Side-chain substitutions in a minibinder against a STAS/SEC14 domain-containing protein

The site on this STAS/SEC14 domain-containing protein from Hymenobacteraceae posed a problem of mixed chemistry. Phenylalanines and methionines offered nonpolar surface, but lay among glutamines and loop residues of both charges. A binder had to cover the former while accommodating the latter. All structures and binding outcomes described here came from computation, and none was measured.

Target sequence: MRKTYYASAGLTLDYDQGQKTAYAVWNGFLNSQEFKEATLKCLQLMEEEGVVRWLADNRKMKAIRQADQHWFVENIMPRMLQSTLRRMATLVSEDMFNKMAVDQIMQRIEQPDHLVLRDFNDEAQALAWLMMPLTEQGQRNSKESNG

Starting sequence of the 71-residue binder: MLSPKESFEIIRYYVKKLSPKEYEDLIEAIREGELEIAAEFLDMFVRLHGEPVPKEYLIEFVKELKKEVKK

In silico complex, binder last:
Amino acid sequence: MRKTYYASAGLTLDYDQGQKTAYAVWNGFLNSQEFKEATLKCLQLMEEEGVVRWLADNRKMKAIRQADQHWFVENIMPRMLQSTLRRMATLVSEDMFNKMAVDQIMQRIEQPDHLVLRDFNDEAQALAWLMMPLTEQGQRNSKESNG
Amino acid sequence: MLSPKESFEIIRYYVKKLSPKEYEDLIEAIREGELEIAAEFLDMFVRLHGEPVPKEYLIEFVKELKKEVKK
Repeated sequence: MRKTYYASAGLTLDYDQGQKTAYAVWNGFLNSQEFKEATLKCLQLMEEEGVVRWLADNRKMKAIRQADQHWFVENIMPRMLQSTLRRMATLVSEDMFNKMAVDQIMQRIEQPDHLVLRDFNDEAQALAWLMMPLTEQGQRNSKESNG
Repeated sequence: MLSPKESFEIIRYYVKKLSPKEYEDLIEAIREGELEIAAEFLDMFVRLHGEPVPKEYLIEFVKELKKEVKK
């Protein structure tokens, strides 16, 4: 059953324990304090629950300050990549500034063998991919289409 | 080294190259009072397509654009 773990004006973060799936729905502009708090809550959930699947719904998220992007890369991304996470689906932001920033951040990721990242414009397609059975034999083919 | 006038001409050139959606997002940031974010977007866009422009001139340009948007 999906339940809310954390909520602010800029982020609603839900977790479904049975599927080990988190849903992060971002909204609007966040100041630096709001952004840091929200991303630290995301990381806290990942580590506490051993999250396997992550939906990053960025569709309504606006531009992120460059200093906060830099902070995210240095302080959040390494722990995210070392987590239990196996799949991350991103619903691409309608805001072009956000999309460009996220694309640049994702290009800097050293792709770990166990984690597959994919972008989507359609929520149903993102969820269908995210919920596919996890197999070790098929993951390399999926990663090559992204890198 | 670019002059302020040269910088504004470059920025204006790239603003004209923004897609309608990119322009809407720039104007939305300006209307929300997020002038530094607007300048940072222009900085990112200019760097992807051309030679960097000093950030203070991007900020000054955004302030001037804000005056035009209110007209």

Each round applied one or two substitutions to the incumbent, the best design up to that point, and compared the variant with it.

Round 1 introduced Glu34Gln in a binder loop. The starting design had no reliable bound pose, so no contacts could be assigned to Glu34. The predicted outcome was a gain in binding to the target. Gln34 lay against target Phe29 and hydrogen-bonded to target Arg65. A neutral amide probably tolerated the neighbouring aromatic ring better than a carboxylate, while still offering the arginine a partner. The variant became the incumbent.

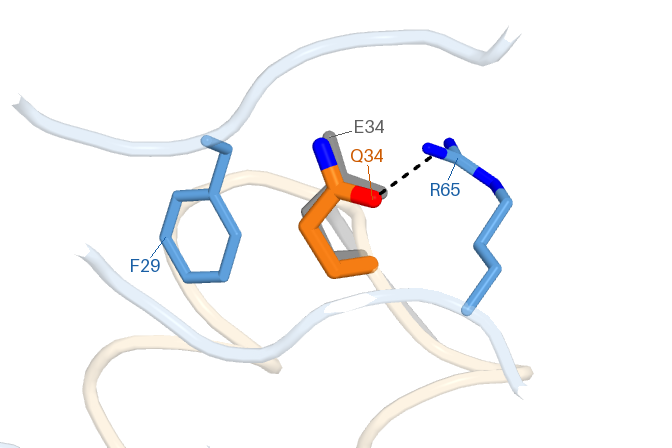
Glu34Gln with the old side chain in gray, the new one in orange, and target Phe29 and Arg65 in blue. Here and below, any dashes link polar atoms that lie close in one sampled model; the discussion ignores those that don't recur across predictions.

Round 2 combined Glu36Asp and Leu48Met in the binder's third helix. Glu36 had no persistent contact with the target, and Leu48 only grazed target Met100. With this pair, the modelled interaction was reinforced. Asp36 formed a salt bridge with target Arg65, whereas Met48 held no stable contact. The shorter acid may have placed its charge better, although the two effects were not separated. Both substitutions were carried forward.

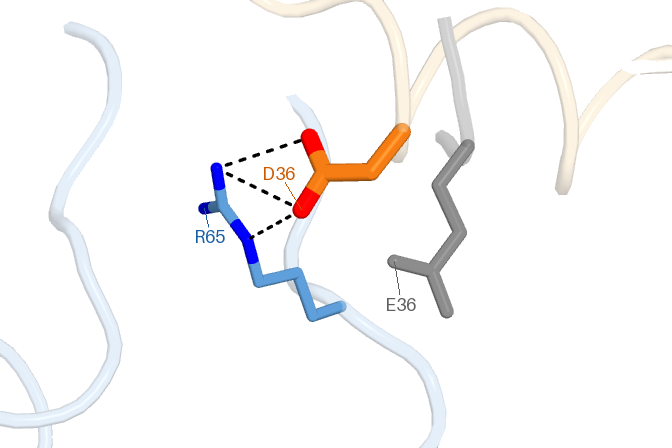
Glu36Asp beside target Arg65.

Round 3 tested Ile37Leu, also in the third helix. Ile37 rested against target Phe29, Ala63 and Arg65. The computed binding call was a large loss. The variant could not be placed reliably on the target, and was discarded. Leucine matches isoleucine in size and hydrophobicity but branches one carbon farther from the backbone, which suggested that the fit among these three residues depended on shape.

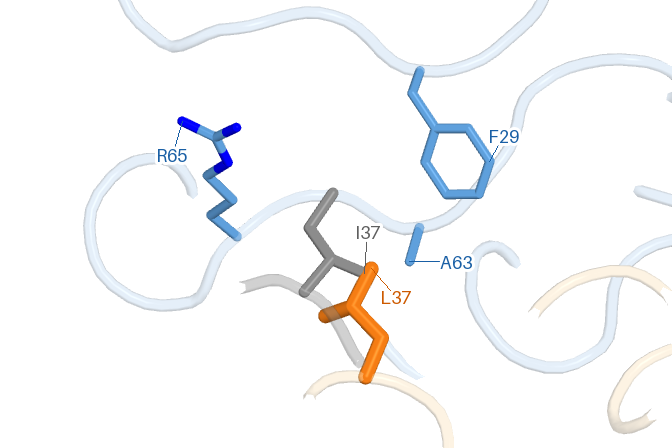
Ile37Leu with target Phe29, Ala63 and Arg65.

Round 4 paired Asp25Glu with Glu32Arg in the second helix. Asp25 touched target Asp95 and Phe97 and hydrogen-bonded to the backbone of target Met96, despite the like charge of Asp95. Glu32 lay against target Phe29. With both substitutions, the complex was expected to be far less stable. No dependable pose emerged. A longer acid may have disturbed the backbone hydrogen bond, or arginine may have been unwelcome near the target's basic loop residues. Neither was kept.

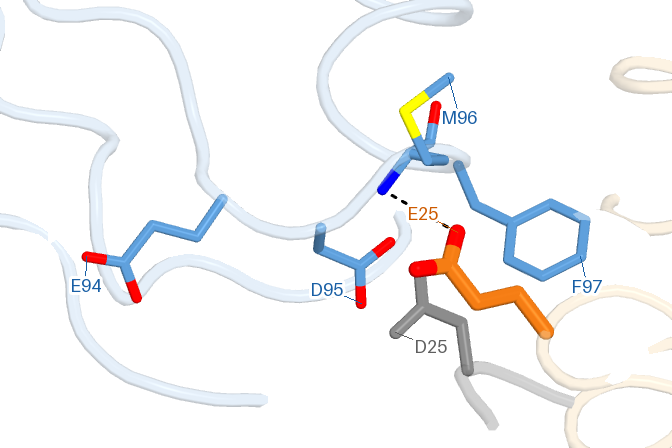
Asp25Glu with target Glu94, Asp95, Met96 and Phe97.

Round 5 introduced Leu26Phe in the second helix together with Gln34Asp. Leu26 made marginal contact with target Phe97, while Gln34 engaged target Phe29 and Arg65. The predicted outcome was a large loss of binding. The variant lacked a well-defined pose and was dropped. Restoring an acid beside Phe29 may have undone the effect of round 1, but crowding by the new phenylalanine was also possible.

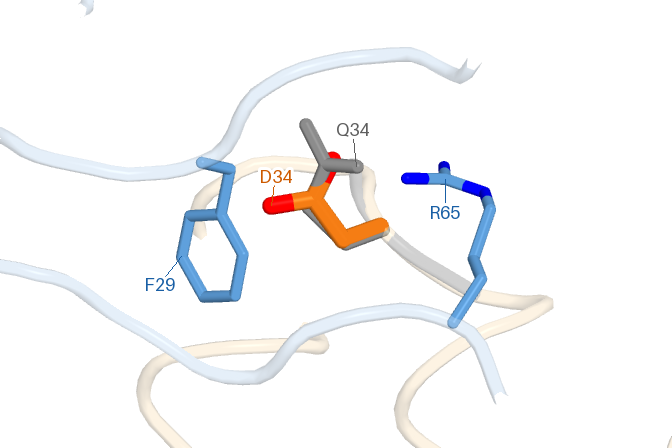
Gln34Asp overlaid on the incumbent's pose, with target Phe29 and Arg65.

Round 6 tested Glu40Asp in the third helix. Glu40 lay against target Gln66 and hydrogen-bonded to its backbone. The substitution strengthened the modelled interaction. Asp40 preserved both contacts and added a hydrogen bond from its own backbone to Gln66. Elsewhere in the binder, Asp43 gained a hydrogen bond to Gln66, and Asp36 came to rest against target Arg65. The shorter side chain apparently let this helix settle closer to the target. The variant became the incumbent.

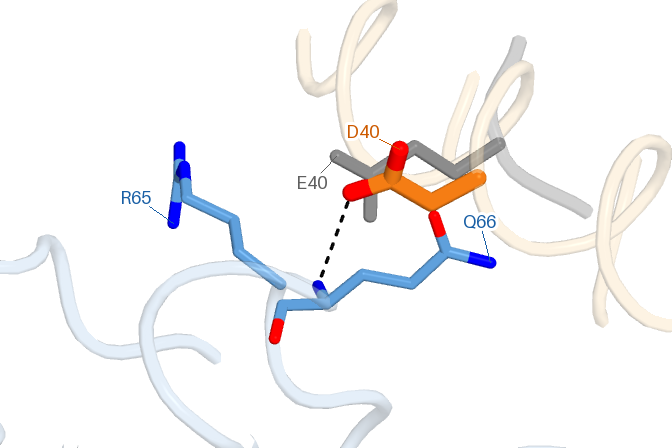
Glu40Asp with target Arg65 and Gln66.

Round 7 examined Phe41Lys in the same helix, where Phe41 was in contact with target Phe97. The predicted binding call was a large loss. Lys41 still touched Phe97, reached target Ala63 and formed a salt bridge with target Asp95. These additions probably could not repay the removal of an aromatic ring and the cost of drawing a charge out of water into a nonpolar area. Phe41 was retained.

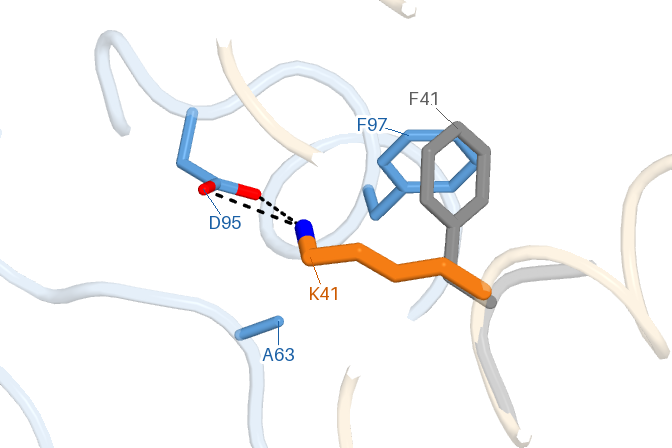
Phe41Lys with target Ala63, Asp95 and Phe97.

Round 8 combined Ile37Leu with Met44Tyr, both in the third helix. Ile37 contacted target Phe29, Ala63 and Arg65, and Met44 lay on target Met100. The resulting complex was computed to be much less stable. No credible pose was found, and the incumbent stood. Because Ile37Leu had produced such a result alone, the round revealed little about tyrosine at position 44.

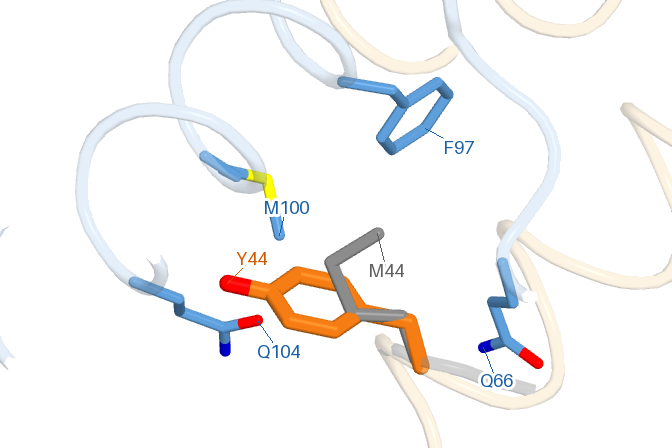
Met44Tyr overlaid on the incumbent's pose, with target Gln66, Phe97, Met100 and Gln104.

Round 9 applied Ile37Leu alone to the incumbent, which had acquired Asp40 since round 3. Ile37 had the same three target partners as before. The predicted outcome was a severe loss of binding. The pose was again unresolved, so the added hydrogen bonds to target Gln66 did not appear to relax the need for isoleucine's shape. The variant was set aside.

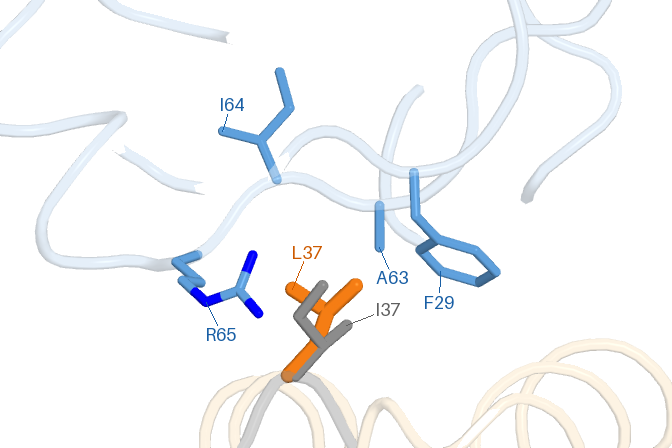
Ile37Leu overlaid on the incumbent's pose, with target Phe29, Ala63, Ile64 and Arg65.

Round 10 paired Glu22Met with Asp25Ser in the second helix. Glu22 touched target Met96, while Asp25 lay against target Asp95 and bonded to the Met96 backbone. The two substitutions greatly undermined the modelled interaction. Met22 spread across target Met96, Phe97 and Met100, and Ser25 hydrogen-bonded to Asp95. However, the bond to the Met96 backbone disappeared, as did one from binder Lys21 to the backbone of target Glu94. Those bonds may have mattered more than the added packing and the relief of charge repulsion. The pair was not adopted.

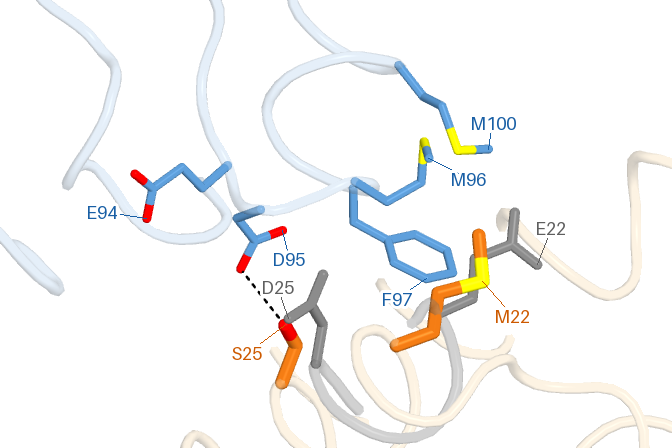
Asp25Ser and Glu22Met with target Glu94, Asp95, Met96, Phe97 and Met100.

Round 11 introduced Glu32His and Phe41Lys, replacing residues that rested on target Phe29 and Phe97, respectively. The computed call for binding was a large loss. The variant had no trustworthy pose and was discarded. In light of round 7, Lys41 could have accounted for the decline, leaving the effect of His32 unknown.

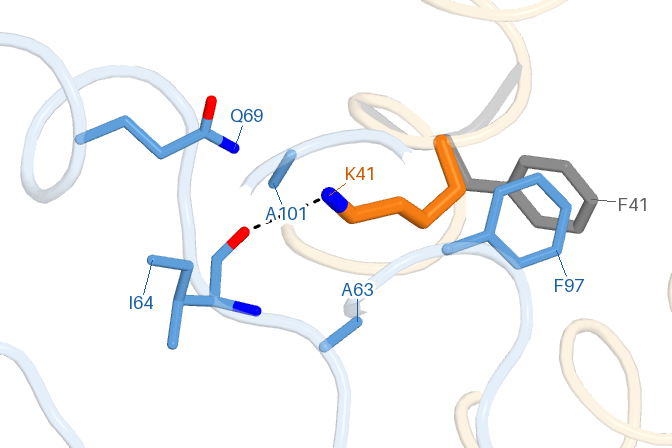
Phe41Lys with target Ala63, Ile64, Gln69, Phe97 and Ala101.

Round 12 tested Asp25His alone. Asp25 still sat close to target Asp95 and hydrogen-bonded to the backbone of target Met96. With histidine there, the complex was expected to be far less stable. No reliable pose remained, even though a like-charge pairing had been removed. Together with the glutamate and serine variants, this suggested that the backbone bond required the particular reach and geometry of aspartate. Asp25 was retained.

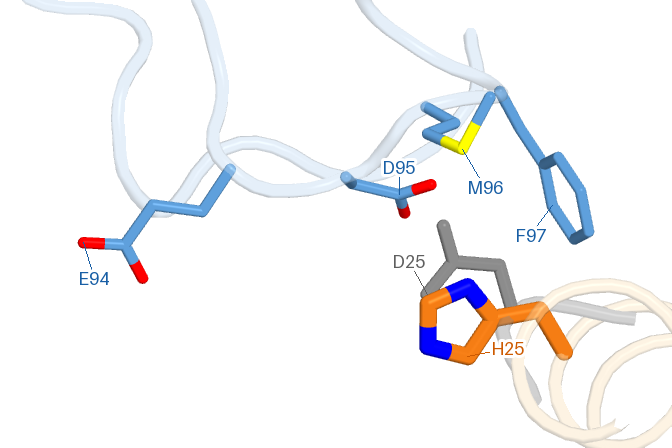
Asp25His with target Glu94, Asp95, Met96 and Phe97.

Round 13 combined Phe41Lys and Met44Tyr, at positions that covered target Phe97 and Met100, respectively. The predicted outcome was a steep loss of binding. The variant had no settled position on the target and was dropped. Two neighbouring nonpolar contacts had been altered at once, but the lysine alone could plausibly have explained the loss.

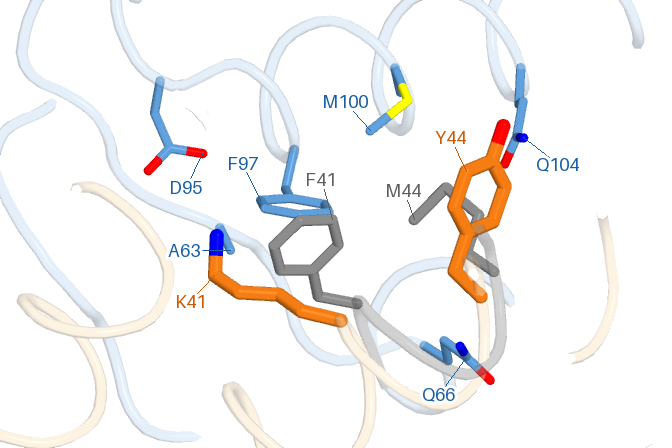
Met44Tyr and Phe41Lys with target Ala63, Gln66, Asp95, Phe97, Met100 and Gln104.

Round 14 paired Glu22Met with Pro52Ser, the latter in a binder loop. Glu22 touched target Met96, and Pro52 had no lasting target contact. With these substitutions, the modelled interaction was reinforced. Met22 lay against Met96, and Ser52 likewise made no regular contact, so the contacts alone did not explain the gain. Methionine may have been a better nonpolar neighbour for Met96, or serine may have eased the loop. The result also pointed to Asp25Ser as the likelier liability in round 10. Both substitutions entered the incumbent.

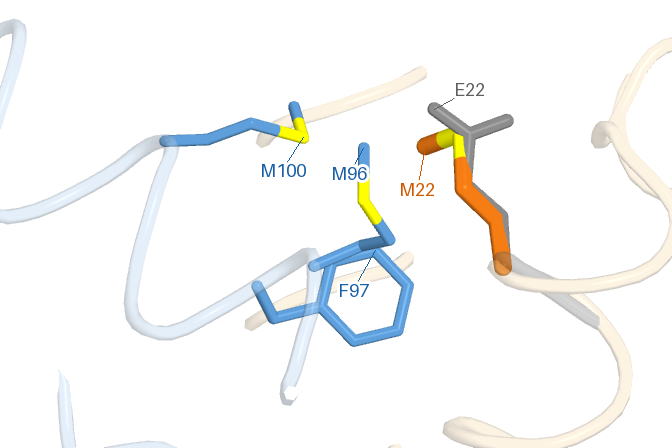
Glu22Met with target Met96, Phe97 and Met100.

Round 15 introduced Asp25Ser and Met44Tyr. Asp25 held its contacts with target Asp95 and the Met96 backbone, and Met44 now touched target Ala101 as well as Met100. The predicted binding call was a large loss. Ser25 again bonded to Asp95 in place of the Met96 backbone, and Tyr44 kept Met100 but lost Ala101. The missing hydrogen bond or a poorer fit of the rigid ring could have been responsible. Neither substitution was kept.

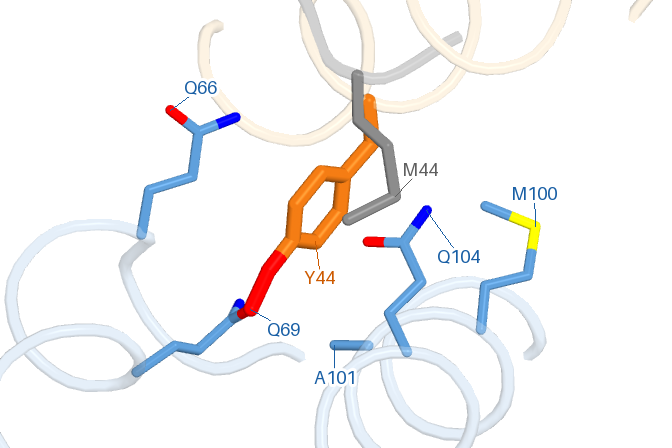
Met44Tyr with target Gln66, Gln69, Met100, Ala101 and Gln104.

Round 16 applied Phe41Lys alone to the incumbent, in which Phe41 still lay against target Phe97. The complex was computed to be much less stable. Lys41 touched Phe97 and formed a salt bridge with target Asp95, and binder Met22 gained contact with Phe97. As in round 7, the ion pair appeared to be a poor replacement for aromatic packing. The incumbent was unchanged.

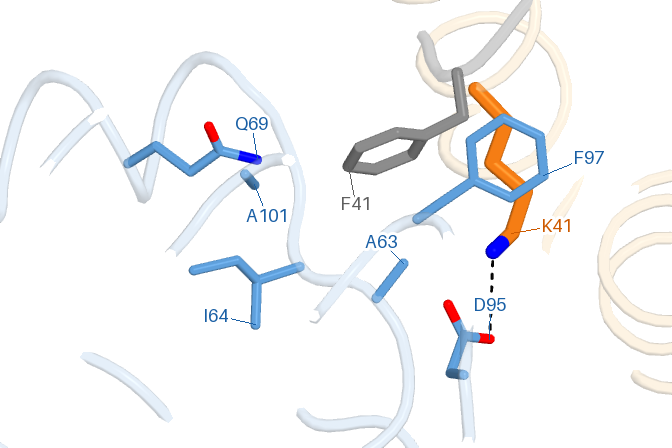
Phe41Lys with target Ala63, Ile64, Gln69, Asp95, Phe97 and Ala101.

The best design overall was that of round 14, which carried Glu22Met, Glu34Gln, Glu36Asp, Glu40Asp, Leu48Met and Pro52Ser. It was predicted to bind far better than the starting design, and its interface was modelled with confidence.

Final sequence: MLSPKESFEIIRYYVKKLSPKMYEDLIEAIREGQLDIAADFLDMFVRMHGESVPKEYLIEFVKELKKEVKK

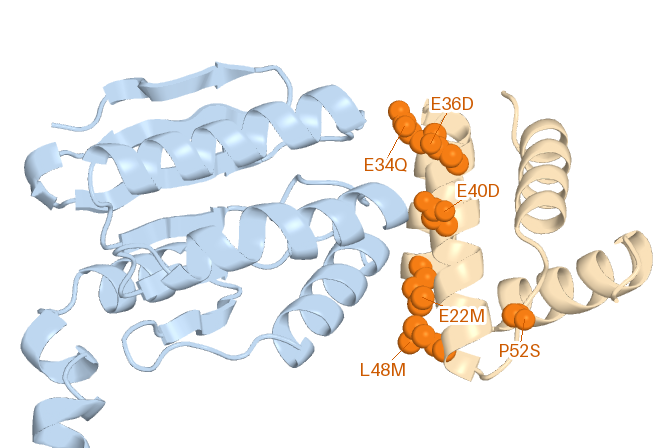
The final complex, with the target in pale blue, the binder in pale orange and side chains that differ from the start as orange spheres.

The predictions favored a binder that covered the target's nonpolar residues with closely fitting side chains. Binder Ile37 supplied a beta-branched shape against target Phe29, Ala63 and Arg65, and Phe41 supplied an aromatic partner for target Phe97, which binder Leu26 also touched. Flexible methionines completed the cover, with binder Met22 on target Met96, Met44 on Met100 and Ala101, and Met48 on Met100 in the final model, although none was tested singly.

Around this surface, the predictions favored a neutral amide at binder position 34, beside target Phe29 and Arg65, and short acids elsewhere: Asp25 for the target Met96 backbone, Asp40 for Gln66 and, less certainly, Asp36 for Arg65. Binder Lys21, Glu28 and Asp43 added polar links to target Glu94, Lys62 and Gln66, respectively. The substitutions most clearly disfavored were leucine at 37, lysine at 41 and histidine at 25. Glutamate or serine at 25, aspartate at 34, phenylalanine at 26, arginine or histidine at 32 and tyrosine at 44 appeared only in disfavored pairs, so the evidence against each was weaker. Overall, the predictions favored preserving nonpolar fit and backbone hydrogen bonds over improving the charge pairing with target Asp95.